# A nanobody against a LuxR-type helix-turn-helix domain

The target was an HTH luxR-type domain-containing protein from Flavobacteriales, possibly just one domain of it. The site combined helical surface with adjoining loops.

Target sequence: MGLIKDKENVIKQKNLERDKLKQKLNVAFDEVISLAKENDASFLIRFQEVYPKVCEKLLEVNPKLVNTELSLCAMIWLNFSSKNIAQYTHVQPKTVQTKKYRLRKKLDLPEGTNLYVWIKNL

Starting nanobody (VHH), 116 residues: EVQLVESGGGQVETGGSLRLSCQASGSTSSINFMAWFRQRPGKEREFVATIIIESGITTYGSSVKGRFTISRDNAKSTVYLQMNSLKPEDTAVYYCYALLSDDNSWGQGTQVTVSS

Predicted starting complex, target first:
Amino acid sequence: MGLIKDKENVIKQKNLERDKLKQKLNVAFDEVISLAKENDASFLIRFQEVYPKVCEKLLEVNPKLVNTELSLCAMIWLNFSSKNIAQYTHVQPKTVQTKKYRLRKKLDLPEGTNLYVWIKNL
Amino acid sequence: EVQLVESGGGQVETGGSLRLSCQASGSTSSINFMAWFRQRPGKEREFVATIIIESGITTYGSSVKGRFTISRDNAKSTVYLQMNSLKPEDTAVYYCYALLSDDNSWGQGTQVTVSS
């Protein structure tokens, strides 16, 4: 009888902890999105805090990636369109398309590889 | 502009320990985070550890978690990598990396060799 109640209490505590973590991730995601939309200088560092594997994997692929290229990858990972990225960063959509083209070359992506899919699966 | 110089590399037996240092100089107040990467012979560069300068938050690569610890000394603009329980697979050139607001920088690397 007591062992069953103890196990049920452990399960309840684990579920509570999982829910709290999920809430923290949702808040952190919203913060990262807001920083991107504001073109805030802290966007890349906050993105790295919340999603550390993305920049780490990118630098493994090409250690010569610079901050603007890492930030572009982060915005692509967040699934922002070229139009959104251009608006947030105050450039023309054509400029974003050129940056994406150069990014594909720096990442040495196979011909026909979808940049958004590739970055999302990092 | 930031320059990074690694030190503390060397040869050590399996199971041993080493402590790497990365000294930053120049516009160090603009550094947002620092990291260690390594490159094994014939392999691509791989992530080892990061530390966010302002918050102190750290992350680790799965192959080193629990064995390596990244830390910093704010007074000296220095980041450390304490490497414990070293294995032959840890043999690599270890590189320090710094991310700044507008730029990033790499050190020239320090060799770590773990002998059987």
């Amino acid at each position: 009888m007591g062992l069953i109640k103890d196990k049920e209490n452990v399960i309840k505590q684990k579920n509570l902890e999982r829910d709290k973590l999920k809430q923290k991730l949702n808040v952190a995601f919203d913060e990262v999105i807001s920083l991107a939309k504001e073109n805030d200088a802290s966007f890349l560092i906050r993105f790295q805090e919340v999603y550390p594997k993305v920049c780490e994997k990118l630098l493994e692929v090409n250690p010569k990636l610079v901050n603007t290229e890492l930030s572009l990858c982060a915005m692509i990972w967040l699934n922002f369109s070229s139009k959104n990225i251009a608006q947030y960063t105050h450039v023309q959509p054509k400029t974003v398309q050129t940056k994406k083209y150069r990014l594909r070359k720096k990442l040495d992506l196979p011909e026909g590889t979808n940049l958004y899919v590739w970055i999302k699966n990092l | 502009e930031v320059q990074l110089v690694e030190s503390g590399g060397g040869q050590v037996e399996t199971g041993g320990s080493l402590r790497l240092s990365c000294q930053a100089s120049g516009s160090t107040s603009s550094i947002n985070f620092m990291a260690w990467f390594r490159q094994r012979p014939g392999k691509e560069r791989e992530f080892v550890a990061t530390i966010i300068i302002e918050s102190g938050i750290t992350t680790y690569g799965s192959s080193v978690k629990g064995r390596f610890t990244i830390s910093r000394d704010n007074a000296k603009s220095t980041v450390y990598l304490q490497m414990n329980s070293l294995k032959p697979e840890d043999t690599a050139v270890y590189y320090c990396y710094a991310l700044l607001s507008d730029d990033n920088s790499w050190g020239q690397g320090t060799q770590v060799t773990v002998s059987s």

All structures and effects described here were predicted by computation, and real binding may differ. Numbering runs sequentially along each chain and follows no antibody scheme. Each candidate carried binder substitutions made in the best design so far, called the reference, and these were kept only if the candidate replaced it.

## CDR1 and CDR3 across the site

The first candidate was Y97F+L100Y. In CDR3, Tyr97 lay against target Leu59, and the Leu100 backbone hydrogen-bonded to target Asn67. Predicted affinity decreased sharply from the start. No reliable pose emerged, so contacts could not explain the loss.

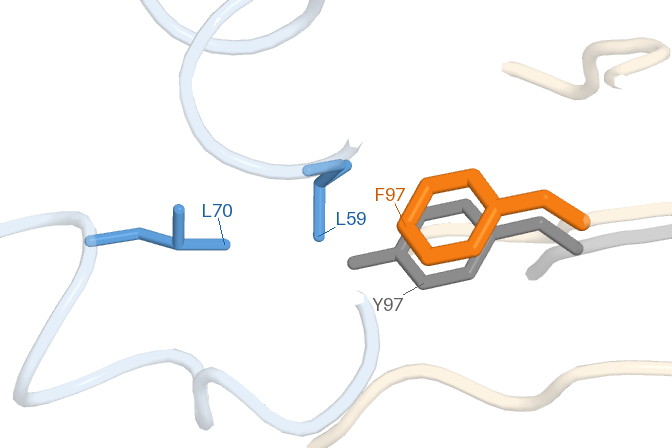
Y97F beside target Leu59 and Leu70, with the old side chain gray, the new one orange and target residues blue. Only one of the repeated predictions is pictured each time, with dashes for its possible hydrogen bonds; the text follows the consensus of the predictions, so the two can differ.

F33W+S101M changed CDR1's Phe33, which rested on target Gln48, and CDR3's Ser101, whose backbone bonded to target Asn67. Modelled affinity moved far upward, and this became the reference. Trp33 reached target Leu59 as well as Gln48, while Met101 kept the backbone bond and added packing against target Ala41 and Ser42. Both larger side chains plausibly buried more surface, though their contributions could not be separated.

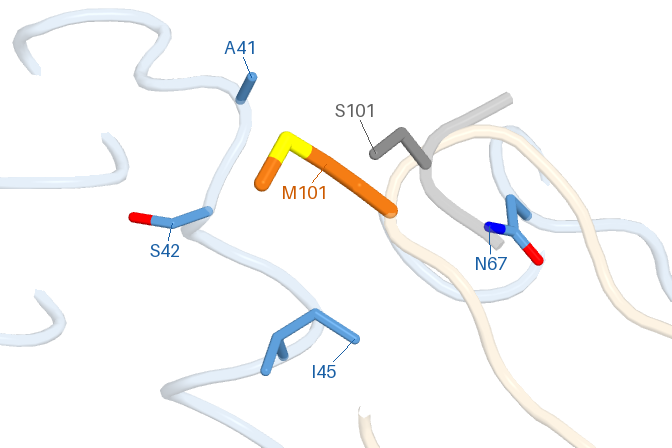
S101M with target Ala41, Ser42, Ile45 and Asn67.

Next came N32H+N104P. CDR1's Asn32 touched target Ile45, and CDR3's Asn104 hydrogen-bonded to target Asn67 and the target's Leu65 backbone. The predicted hold was much looser, with no dependable placement. Proline cannot supply asparagine's hydrogen bonds, which may have contributed.

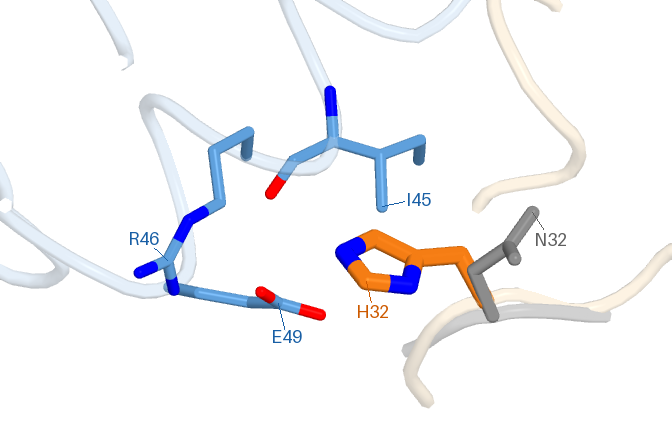
N32H laid onto the reference pose, near target Ile45, Arg46 and Glu49.

## The helical face and the neighbouring loop

In T59V+Y97V, CDR2's Thr59 had touched target Pro52 and hydrogen-bonded to target Glu56, while Tyr97 had met target Leu59. Computed binding suffered badly, and the pose was uncertain. Valine has threonine's shape without its hydroxyl and is much shorter than tyrosine, so either contact could have been lost.

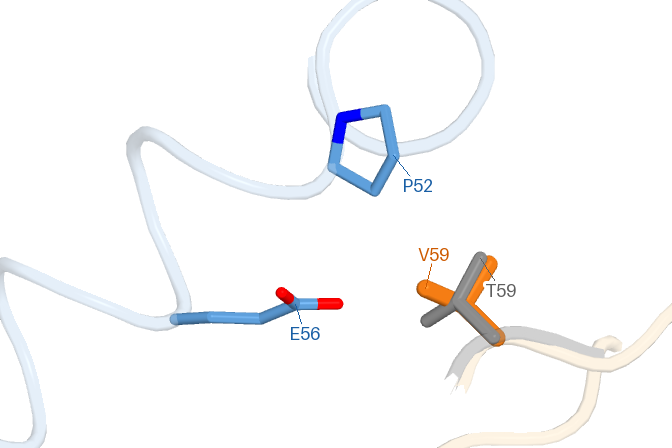
T59V laid onto the reference pose, beside target Pro52 and Glu56.

W33P+I52K replaced the tryptophan spanning target Gln48 and Leu59, and the CDR2 isoleucine against target Glu49. With both in the sequence, expected affinity was far lower. The binder adopted a different pose in which neither new residue made steady contact, perhaps because two nonpolar supports had gone together.

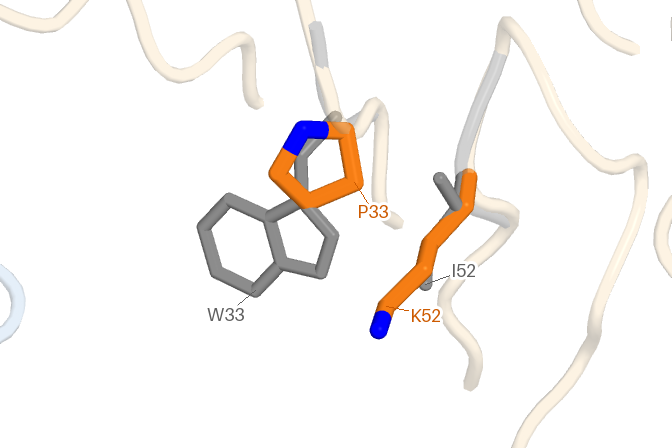
W33P+I52K, with the reference binder laid onto the candidate's pose.

T59N+N104T altered Thr59, the partner of target Pro52 and Glu56, and Asn104, which bridged target Leu65 and Asn67. Predicted affinity decreased. Asn59 still bonded to target Glu56 but left Pro52, and Thr104 only grazed the two former partners. Binder Asp103 also lost its backbone bond to target Asn67, suggesting that these CDR3 bonds depended on one another.

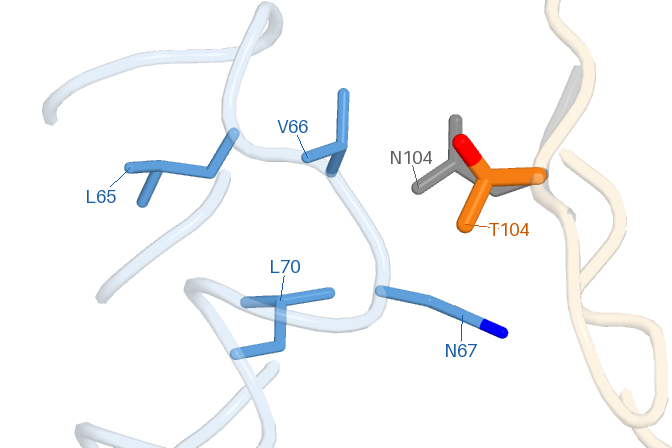
N104T with target Leu65, Val66, Asn67 and Leu70.

N32V+L99I involved a hydrophobic patch, where Asn32 touched target Ile45 and CDR3's Leu99 covered target Leu44 and Ile45. Modelled affinity moved steeply downward, leaving no trustworthy pose. Both replacements branch close to the backbone and may have fitted poorly despite being nonpolar.

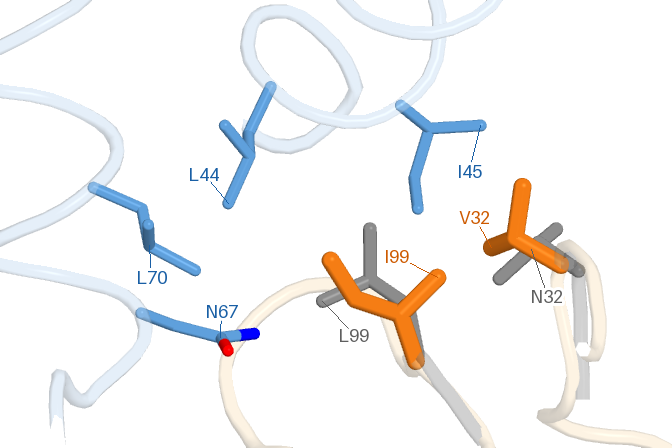
N32V+L99I laid onto the reference pose, with target Leu44, Ile45, Asn67 and Leu70.

W33L+L100F exchanged the ring on target Gln48 and Leu59, along with a leucine whose backbone bonded to target Asn67. The computed hold was much looser, and the binder could not be placed with confidence. Leucine at 33 may have lacked tryptophan's reach, although Phe100 could also have been responsible.

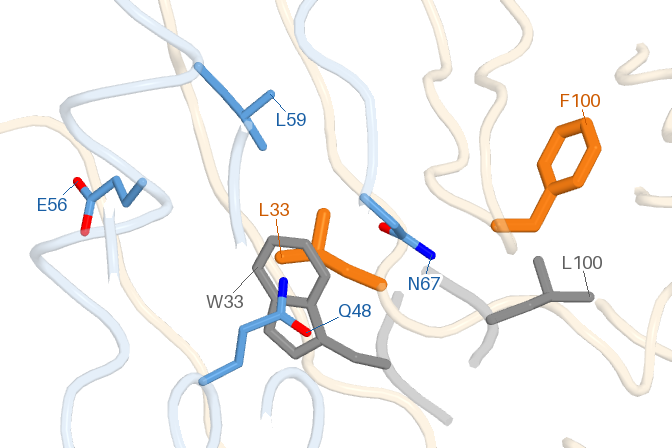
W33L+L100F with target Gln48, Glu56, Leu59 and Asn67.

## Around target Asn67 and the glutamates

L100W+D103F changed two CDR3 residues that both bonded to target Asn67 through their backbones. Predicted binding suffered. Trp100 and Phe103 kept those bonds, so the contacts left the decline unexplained.

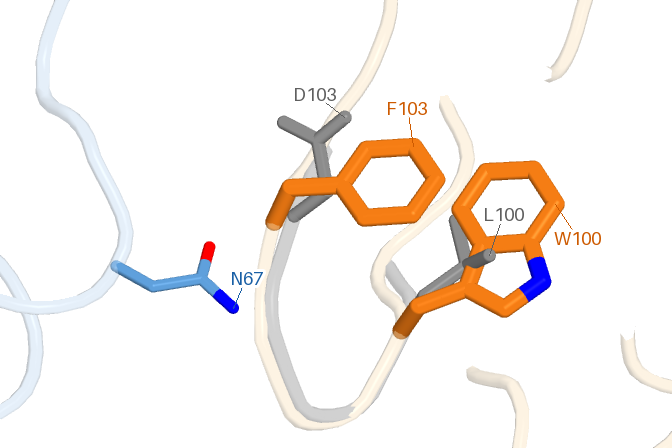
L100W+D103F beside target Asn67.

In T50N+L100E, CDR2's Thr50 had leaned on target Glu56, and Leu100 had made its backbone bond to target Asn67. With this pair in place, expected affinity was much lower. Asn50 hydrogen-bonded to target Glu56 and Glu100 kept the backbone bond, but the pose shifted. The added bond apparently did not compensate for the altered fit.

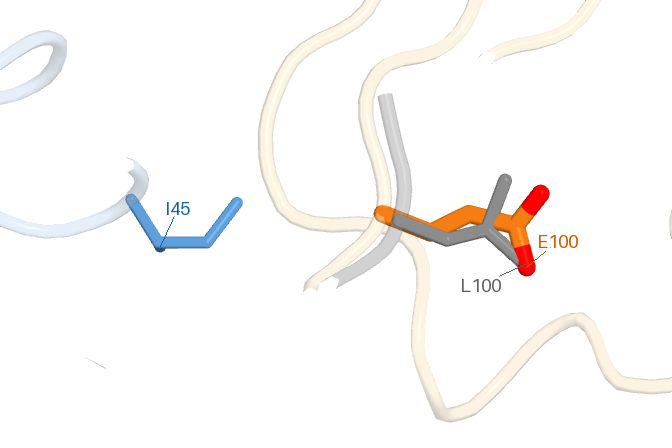
L100E near target Ile45.

I52K+D102T replaced Ile52, against target Glu49, and CDR3's Asp102, which only brushed target Asn67. Modelled affinity decreased greatly, with no credible pose. Lysine might have paired with the glutamate, but both candidates carrying it fared badly, hinting that nonpolar packing mattered more there.

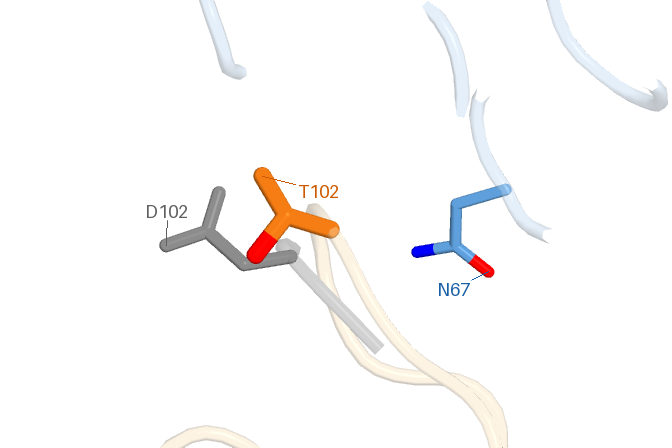
D102T laid onto the reference pose, beside target Asn67.

## Hydrophobic contacts and the CDR3 backbone

L99F+D102S altered Leu99, on target Leu44 and Ile45, and Asp102, at the fringe of target Asn67. Computed affinity moved far downward, and the placement was unreliable. A rigid phenyl ring may not have matched the space that leucine filled.

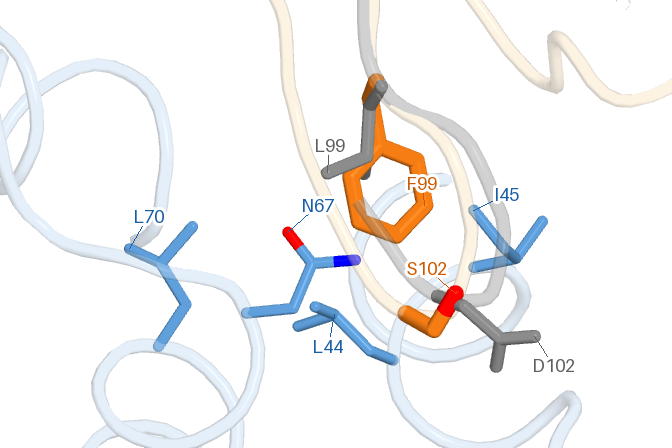
L99F+D102S laid onto the reference pose, with target Leu44, Ile45, Asn67 and Leu70.

W33Y+N104D changed Trp33, against target Gln48 and Leu59, and Asn104, bonded to target Leu65 and Asn67. The predicted hold was far looser, without a convincing pose. Tyrosine offers a smaller ring, and aspartate cannot donate a side-chain hydrogen bond as asparagine does; either could have mattered.

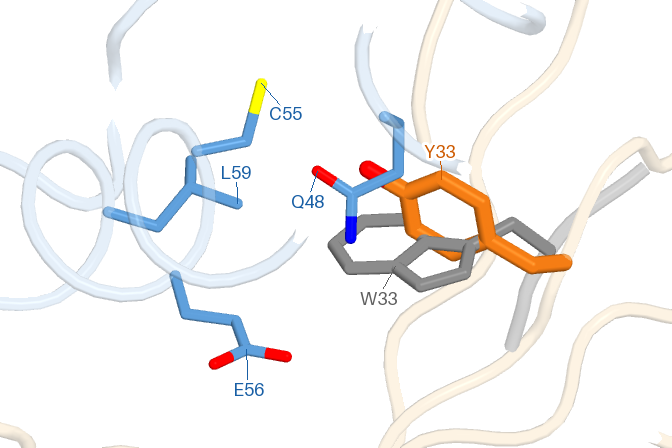
W33Y laid onto the reference pose, with target Gln48, Cys55, Glu56 and Leu59.

L100A+D103L returned to two backbone partners of target Asn67. Modelled binding suffered severely, and the pose was left in doubt. Both new residues could in principle make the same bonds, so an effect on loop shape was possible.

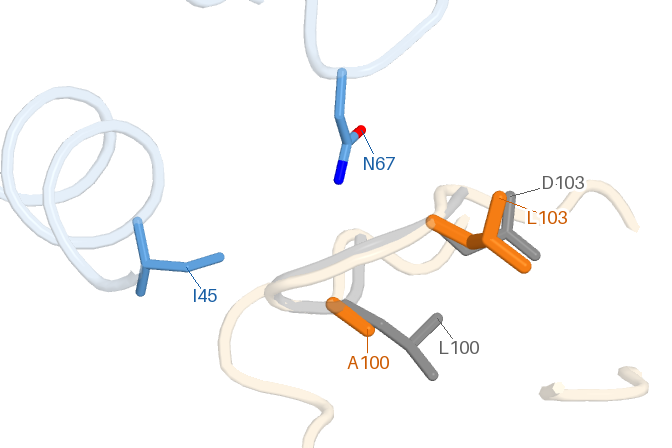
L100A+D103L with target Ile45 and Asn67.

In L99P+D103N, Leu99 had covered target Leu44 and Ile45, and the Asp103 backbone had bonded to target Asn67. Once both were substituted, expected affinity was far lower, with no secure placement. Proline may have both reduced packing and bent the stretch leading into the backbone bonds.

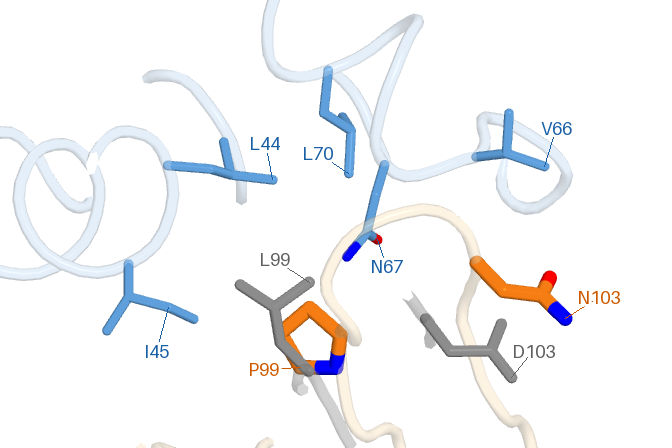
L99P+D103N laid onto the reference pose, with target Leu44, Ile45, Val66, Asn67 and Leu70.

## Target Glu56, Leu59 and Asn67

T59A+Y97H replaced Thr59, against target Pro52 and Glu56, and Tyr97, against target Leu59. Predicted affinity decreased steeply, and no pose could be trusted. Alanine lacks the hydrogen-bonding hydroxyl, and the more polar histidine probably made a poorer partner for leucine.

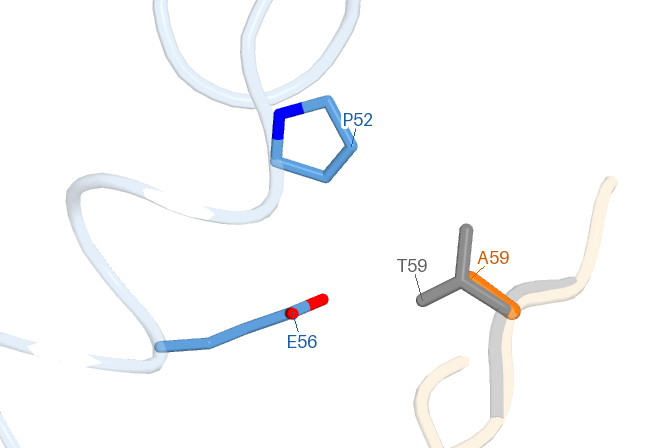
T59A laid onto the reference pose, beside target Pro52 and Glu56.

Y97F+D102N changed the same tyrosine on target Leu59, together with Asp102, which skimmed target Asn67. Modelled affinity moved upward, making this the reference. Phe97 and Asn102 kept their predecessors' contacts, and binder Trp33 gained one with target Cys55. Shedding a hydroxyl near leucine or a charge from the loop could each have helped. This also cast suspicion on L100Y in the first candidate, though the surrounding sequence differed.

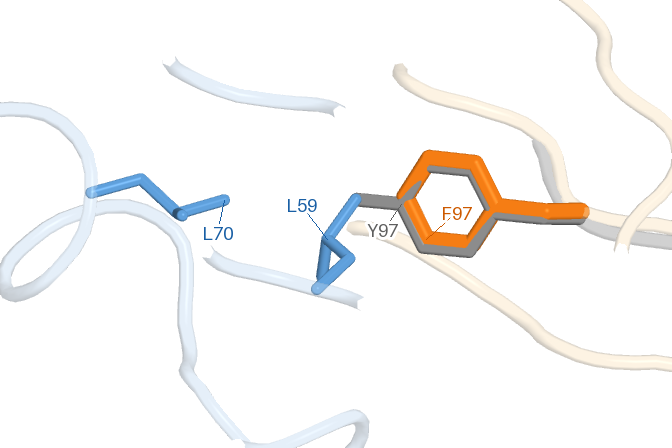
Y97F with target Leu59 and Leu70.

T50S+D103G altered Thr50, by now only grazing target Glu56, and Asp103, a backbone partner of target Asn67. The computed hold was tighter, and both substitutions were kept. Ser50 remained a marginal contact, and Gly103 preserved the bond. Binder Trp33 traded target Cys55 and Leu59 for Glu56, binder Thr59 settled against target Pro52, and binder Leu99 lost target Leu44. The smaller residues may have let the interface reseat, but the contacts gave no clear cause.

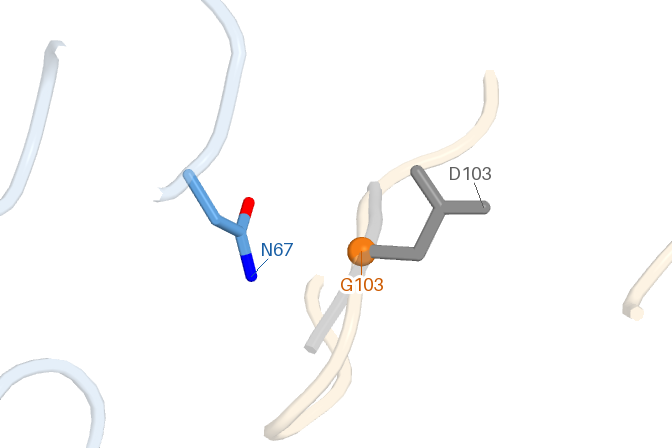
D103G beside target Asn67.

## The whole interface

The best design overall carried F33W+T50S+Y97F+S101M+D102N+D103G. It was predicted to bind far better than the start, with a confidently modelled interface.

Final sequence: EVQLVESGGGQVETGGSLRLSCQASGSTSSINWMAWFRQRPGKEREFVASIIIESGITTYGSSVKGRFTISRDNAKSTVYLQMNSLKPEDTAVYYCFALLMNGNSWGQGTQVTVSS

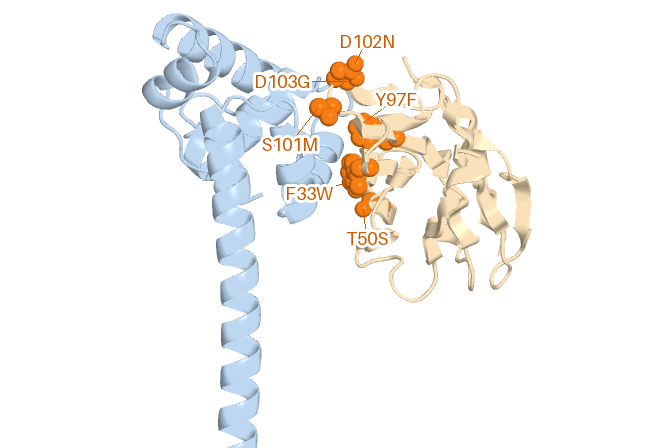
The final complex, with the target pale blue, the binder pale orange and side chains that differ from the start as orange spheres.

Along the target's helices, the predictions favored aromatic and aliphatic binder side chains: Trp33 on target Gln48 and Glu56, Ile52 on Glu49, Phe97 on Leu59, Leu99 on Ile45 and Gln48, and Met101 reaching Ala41 and Ser42. Binder Asn32 stayed against target Ile45. Framework residues Phe37, Arg45, Phe47 and Trp106, never varied, together covered target Glu56, Leu59, Glu60 and Pro63.

The favored polar contacts were a Thr59 hydroxyl for target Glu56 and an Asn104 amide for target Leu65 and Asn67. That target asparagine also held the backbone of binder positions 100, 101 and 103, where the best loop kept Leu100 and carried neutral Asn102 and Gly103.

Candidates were predicted to fare worse when they shrank Trp33, put lysine at 52 or a large hydrophobic residue at 103, used valine or histidine at 97, or replaced binder Asn32, Thr59, Leu99, Leu100 or Asn104. Because substitutions always came in pairs, each of these single-position preferences remained an inference.